# Side-chain replacements in a nanobody against a Crp/Fnr family regulator

The starting design was a nanobody (VHH) that set all three of its CDR loops against a bacterial Crp/Fnr family transcriptional regulator.

Target: MTTITVKKGEIIQHSGTLNSKIYHVKSGLLRGYTIDKKGKEHIFIFAPENWTIADSNPPEIPCELFIDALEDSTVIVMQKNVDDEKDNVKPIIKRLAVLQKRVIMLMSYSAKERYQHFIETYPNILQRVPQKMIASYLGITPEALSTIKNQK

Starting nanobody: QVQLQESGGGLEQPGGSLRLSCATSGVFSGPLLLGWYRQAPGKQRELVATFVLGSTKYYADFVEGRFTISRDNAKNTVYLQMNGLRPEDTAVYYCHALVSPDGGFRFDEYWGQGTQVTVSS

In silico complex, binder last:
């Protein structure tokens, strides 16, 4: 376990690498994302203060996510350990429920409902994240997002 | 509510031993960190020893093999066995947990009130 400082814009996990870590945010803001064949970024998750972000693959399997810093950040880095997984069934079930809700959001919510879900999920990052990244997270266009924000 | 309560601090001689206990209570599942920090007068709070992801143990370099962290899950208690005590170990020792209150991706820090350890010079 170690604590590191990460500069804004620094990538701390490259997709396809082995030995992926667990990251807990003490200060700052991370994101997890993928890059498609056209080079477009697709935001999977934001990790503000007190959030933990990790690729779901074990250390021996190449990770799927890029992880970078949207702000200068202080991050606790922890090694994944196989023995730790056998005591974590309840947290895993809870995380599955969170991911299921995100999938349902992307399948069936209106753009306005998706935006409300974002505000509820991340109450403190609206002003800290570029609008195009919020739109990517919500699976809507930046124009649709701007329209929804102005209707309030 | 997660609660942490330390005990076992006191006054010791150099080379002596103390065992600190931390009783944990409340909704407490799957901590990322569970262990001990200390704060000496005029210094920043610093990590002493912690469990990482439930079973892996981590010790700060200054421990130099003198302290042992352990836990009893049946009693919801984590221990710090402190041997070979030195005057520089004089500090308030805090139980610390990093745990998700709802099992999601957010993990909050929880601290005990602290227990004083004093090692006479």

All structures and outcomes here were computed, not measured. Numbering is sequential along each chain, with no antibody scheme.

In CDR3, the binder's F105 and F107 formed backbone hydrogen bonds with target strand residues T52 and N50, respectively. Binder L98 rested on target H24, and binder E109 formed a salt bridge with target K26. CDR1 lay against the target's M1, T52 and M78, while CDR2 also reached I22 and the loop from K80 to D84. Each variant was compared with the working design, the best so far.

## L53Q, S55E, Y58E and R106N

Binder L53 lay against target I22 and K80, S55 hydrogen-bonded to D84, Y58 touched M1, and R106 rested on N50 and W51. The variant was predicted to bind more loosely and was dropped. Q53 gained hydrogen bonds to target N81, but E55 sat near the like-charged D87 and N106 only grazed the strand. Repulsion and lost packing may have outweighed the gain.

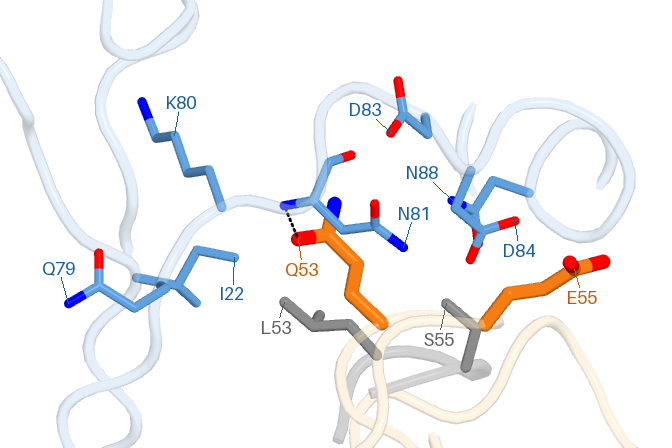
L53Q and S55E near target I22, N81 and D84, with old side chains gray, new ones orange and target residues blue. In every panel, a dashed line is a polar contact in that particular model; the discussion ignores those that don't recur across predictions.

## S29D, G30A and L32F

In CDR1, S29 and G30 brushed target P91, and L32 contacted T52 and M78. Predicted affinity decreased, so the starting design stayed. D29 formed a salt bridge with target K90, A30 met P91, and F32 added I22. However, binder L33, L53 and R106 lost packing, perhaps because the larger side chains shifted the fit.

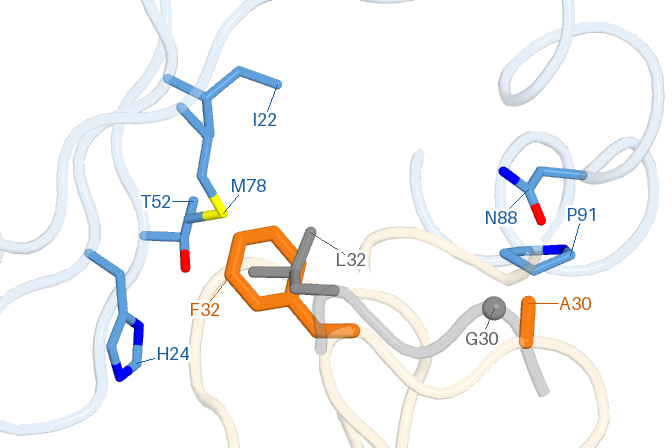
L32F and G30A with target I22, T52, M78 and P91.

## G103N

G103 in CDR3 lightly touched the target helix at P91, K94 and R95. Per the model, asparagine probably enhanced recognition, and this became the working design. N103 itself made only glancing contacts, but the binder's G104 backbone bonded to target R95 and its L32 reached H24, suggesting an indirect benefit.

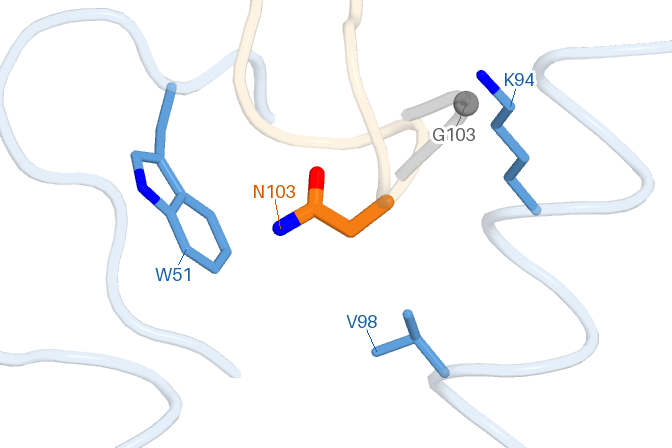
G103N beside target W51, K94 and V98, with the old binder laid onto the new pose.

## L53D, N103G and F105G

Binder L53 now touched target I22 and D84, N103 skimmed the helix, and the F105 ring nestled among I45, W51, R95, V98 and L99. Modelled binding improved, and all three replacements were carried forward, undoing G103N.

D53 kept the contact with target I22, hydrogen-bonded to N81 and formed a salt bridge with K86. G105 gave up the ring's packing but retained the backbone bond to target T52. The polar gains plausibly paid for that loss, although no replacement was tested alone.

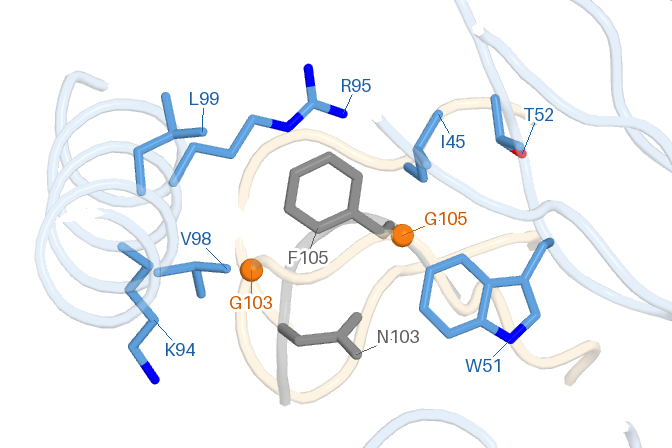
F105G and N103G with target W51, T52, R95 and V98.

## L98Q

L98 in CDR3 leaned on target H24. The variant was flagged as probably far looser than the working design and was discarded. No reliable bound arrangement emerged. A polar amide may be a poor substitute for leucine against the histidine ring.

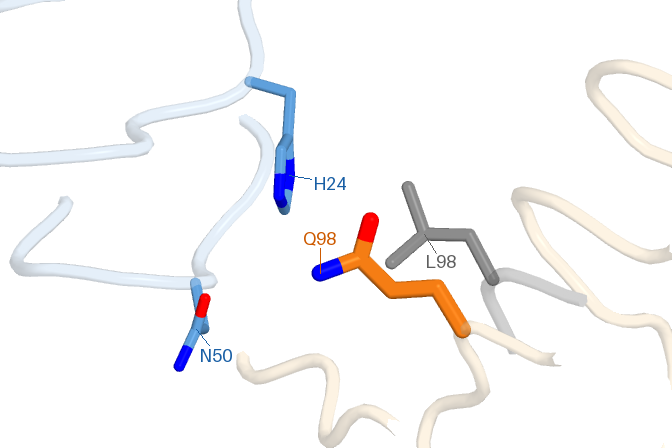
L98Q beside target H24 and N50.

## T56S

T56 in CDR2 barely reached target N81. Predicted affinity roughly matched that of the working design, which was retained. S56 packed against N81 and hydrogen-bonded to it, but such a bond may gain little over bonding to water.

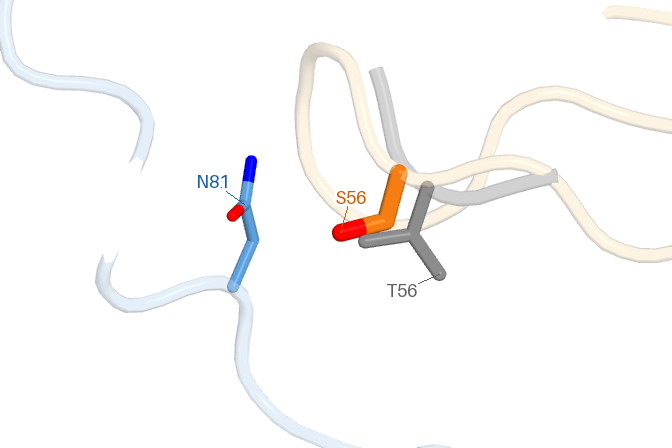
T56S beside target N81.

## V52Y, Y58F, G103W and F107W

Binder V52 touched target M78, Y58 bonded to the M1 backbone, G103 skirted the helix, and F107 held N50 and T52. Per the model, recognition was probably severely impaired, and the set was dropped. The nanobody could not be placed with confidence. Three enlarged side chains may have crowded the interface.

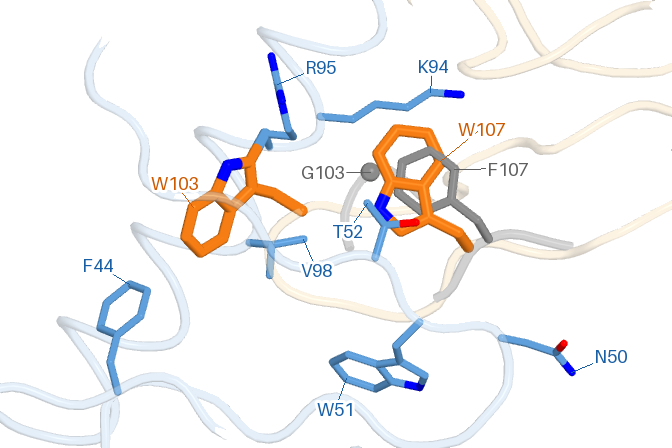
F107W and G103W with target N50, W51, T52 and R95.

## R106L

R106 in CDR3 lay against target W51. Computed binding was greatly impaired, so arginine stayed. There was no dependable structure to inspect, but arginine's long, flat-tipped cation generally suits an aromatic neighbor in ways leucine may not reproduce.

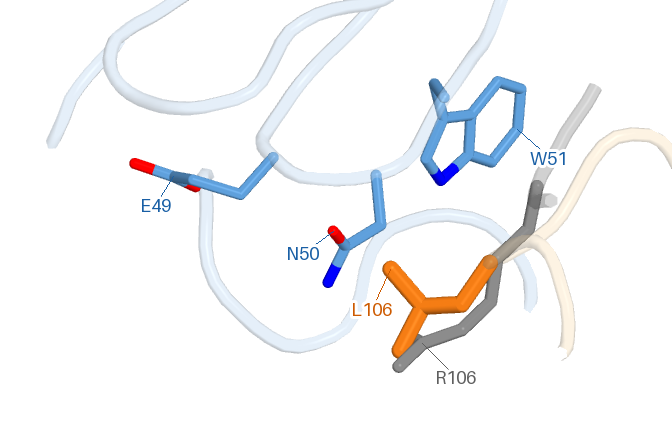
R106L with target E49, N50 and W51.

## S29L, D53G, P101E and G105F

Binder S29 touched target P91, D53 engaged I22, N81 and K86, P101 grazed K94, and G105 bonded to T52. The variant was predicted to be about indistinguishable from the working design and was not adopted. G53 lost the aspartate's network, while F105 recovered its hydrophobic contacts, E101 formed a salt bridge with target K94, and L29 met K90 and K94. Gains and losses may have cancelled.

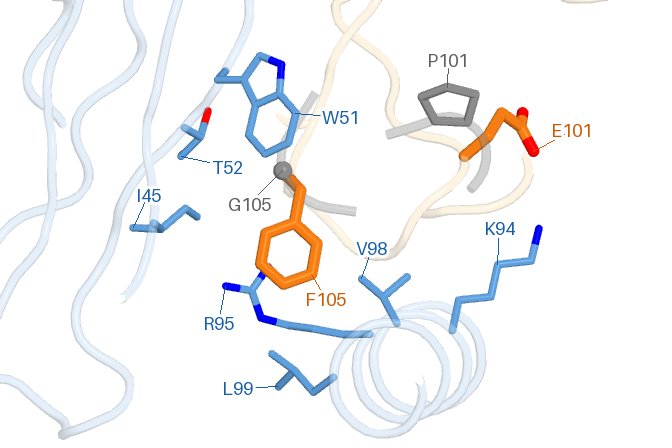
G105F and P101E with target W51, K94, R95 and V98.

## G30M, Y58E and P101E

Binder G30 and P101 sat just within reach of target P91 and K94, while Y58 packed against M1 and bonded to its backbone. Expected affinity was about level, and the working design stood. M30 settled on target P91, E58 preserved the M1 interactions, and E101 made a backbone hydrogen bond to K94. The contacts do not explain why no gain followed.

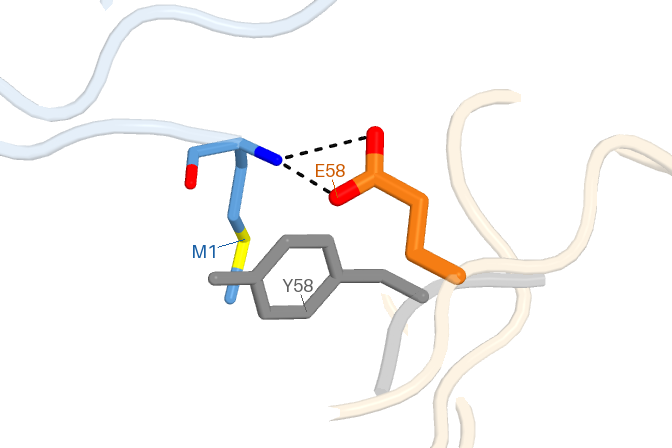
Y58E beside target M1.

## F28N, T56S, V99L and P101E

Binder F28 and P101 brushed target K94, T56 brushed N81, and V99 had no consistent partner. Per the model, recognition was probably enhanced, and all four replacements entered the working design.

E101 made a backbone hydrogen bond to target K94, and binder G103 gained one to R95, though L32 lost its contact with T52. N28 and S56 remained marginal, and L99 still lacked a partner. CDR3 may have been better seated along the helix, but no single replacement can take the credit.

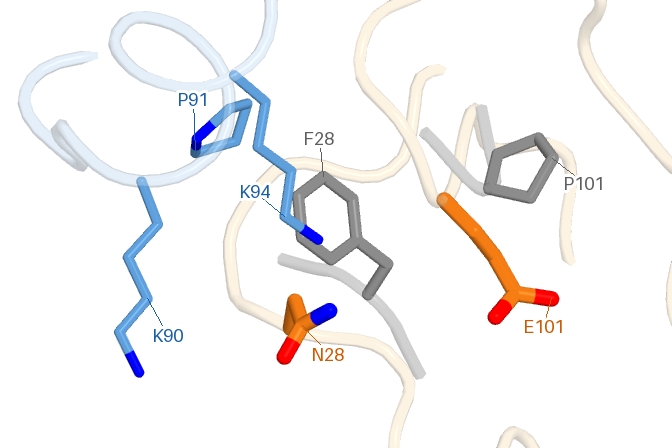
F28N and P101E with target K90, P91 and K94.

## Y58F, E101D and G103P

Binder Y58 rested on target M1, while E101 and G103 made backbone bonds to K94 and R95. Predicted binding was sharply impaired, and the variant was set aside. Its placement was uncertain. Proline restricts the backbone and lacks an amide hydrogen, so it may have distorted CDR3, though the other replacements could have contributed.

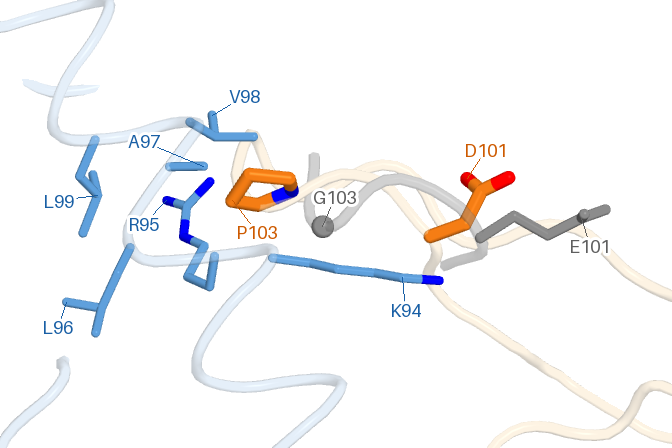
G103P and E101D near target K94, R95 and V98, with the variant laid onto the earlier design's pose.

## V52L, S55L and F107L

Binder V52 contacted target M78, S55 hydrogen-bonded to N81, and F107 lay along N50 and T52. This set was flagged as probably much looser and was rejected. No trustworthy complex was obtained. Losing the serine hydroxyl or the aromatic ring could have mattered, as could the extra bulk at position 52.

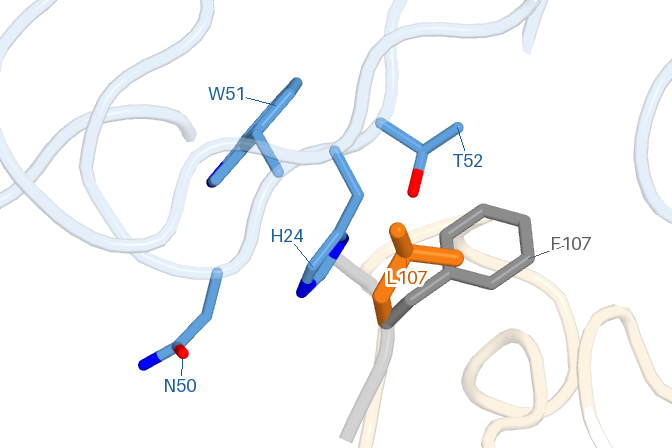
F107L near target H24, N50 and T52, with the variant laid onto the earlier design's pose.

## G105L

Binder G105 held target T52 through its backbone alone. Predicted affinity decreased steeply, so glycine stayed. L105 kept that bond and touched target W51 and V98, but binder E101 lost its bond to K94. Size alone is an unlikely cause, since phenylalanine had fitted here in other designs. Leucine's branched shape may have nudged the loop off the helix.

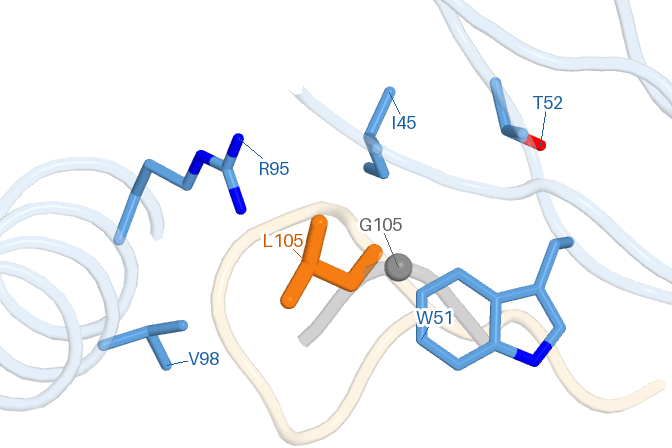
G105L with target I45, W51, T52, R95 and V98.

## L98T

Binder L98 still rested on target H24. Per the model, threonine probably impaired recognition greatly, and it was not kept. The bound position could not be established. Together with L98Q, this suggested a need for leucine's nonpolar surface and shape.

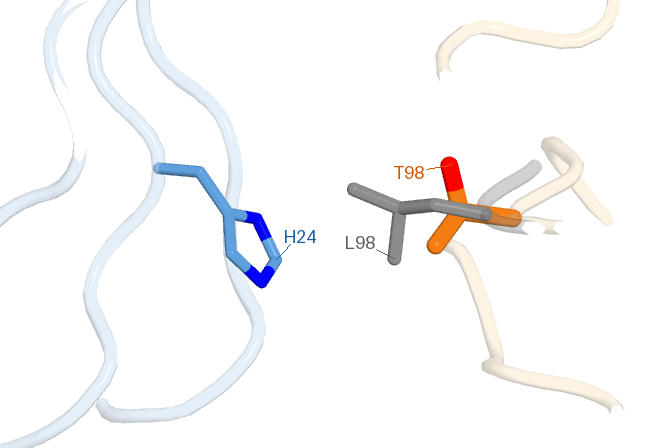
L98T beside target H24, with the variant laid onto the earlier design's pose.

## S29L, T50F, D53S and S55Q

Binder S29 hydrogen-bonded to target N88, T50 grazed M1, D53 engaged I22, N81 and K86, and S55 bonded to N81. Modelled binding was heavily impaired, leaving the working design unchanged. L29 moved against target K94 and Q55 bonded to D84 and D87, but F50 found no steady partner and S53 made only faint contacts. Losing the links to N81, K86 and N88 is a plausible cause.

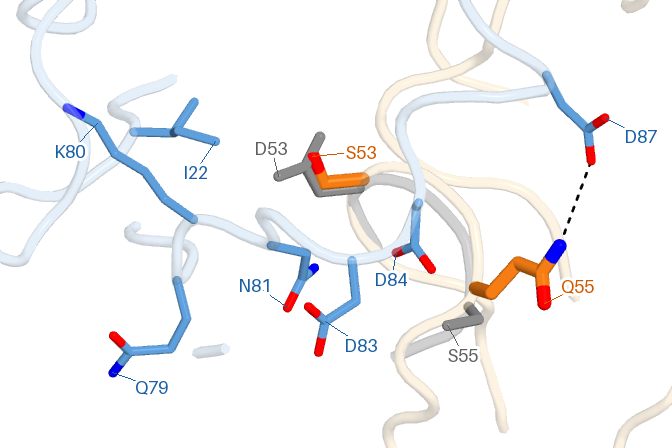
D53S and S55Q with target I22, N81, D84 and D87.

## The final design

The best design carried F28N, L53D, T56S, V99L, P101E and F105G. It was predicted to bind far better than the start, with a confidently modelled interface.

Final nanobody: QVQLQESGGGLEQPGGSLRLSCATSGVNSGPLLLGWYRQAPGKQRELVATFVDGSSKYYADFVEGRFTISRDNAKNTVYLQMNGLRPEDTAVYYCHALLSEDGGGRFDEYWGQGTQVTVSS

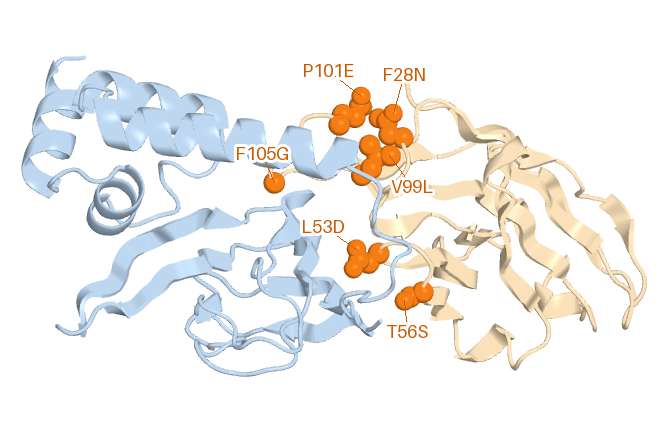
The whole final complex, with the target pale blue, the binder pale orange and side chains that differ from the start as orange spheres.

## What this target wants from a binder

The predictions favor a CDR3 that bonds through its backbone, from binder positions 105 and 107 to target T52 and N50, and from 101 and 103 to K94 and R95. The clearest side-chain preferences, drawn from single replacements, are leucine at 98 against target H24 and arginine at 106 against W51. Position 105 accommodated glycine or phenylalanine.

Evidence from combined replacements favors aspartate at binder 53, facing target N81 and K86, with serine at 55 and phenylalanine at 107. Nonpolar binder residues L32, L33, L47 and V52 covered the target's M1, I22 and M78, and binder E109 paired with K26, though none was tested alone.

The predictions argue against polar residues at binder 98 and leucine at 105 or 106. Less certainly, they disfavor proline or tryptophan at 103 and a negative charge at 55, near target D87.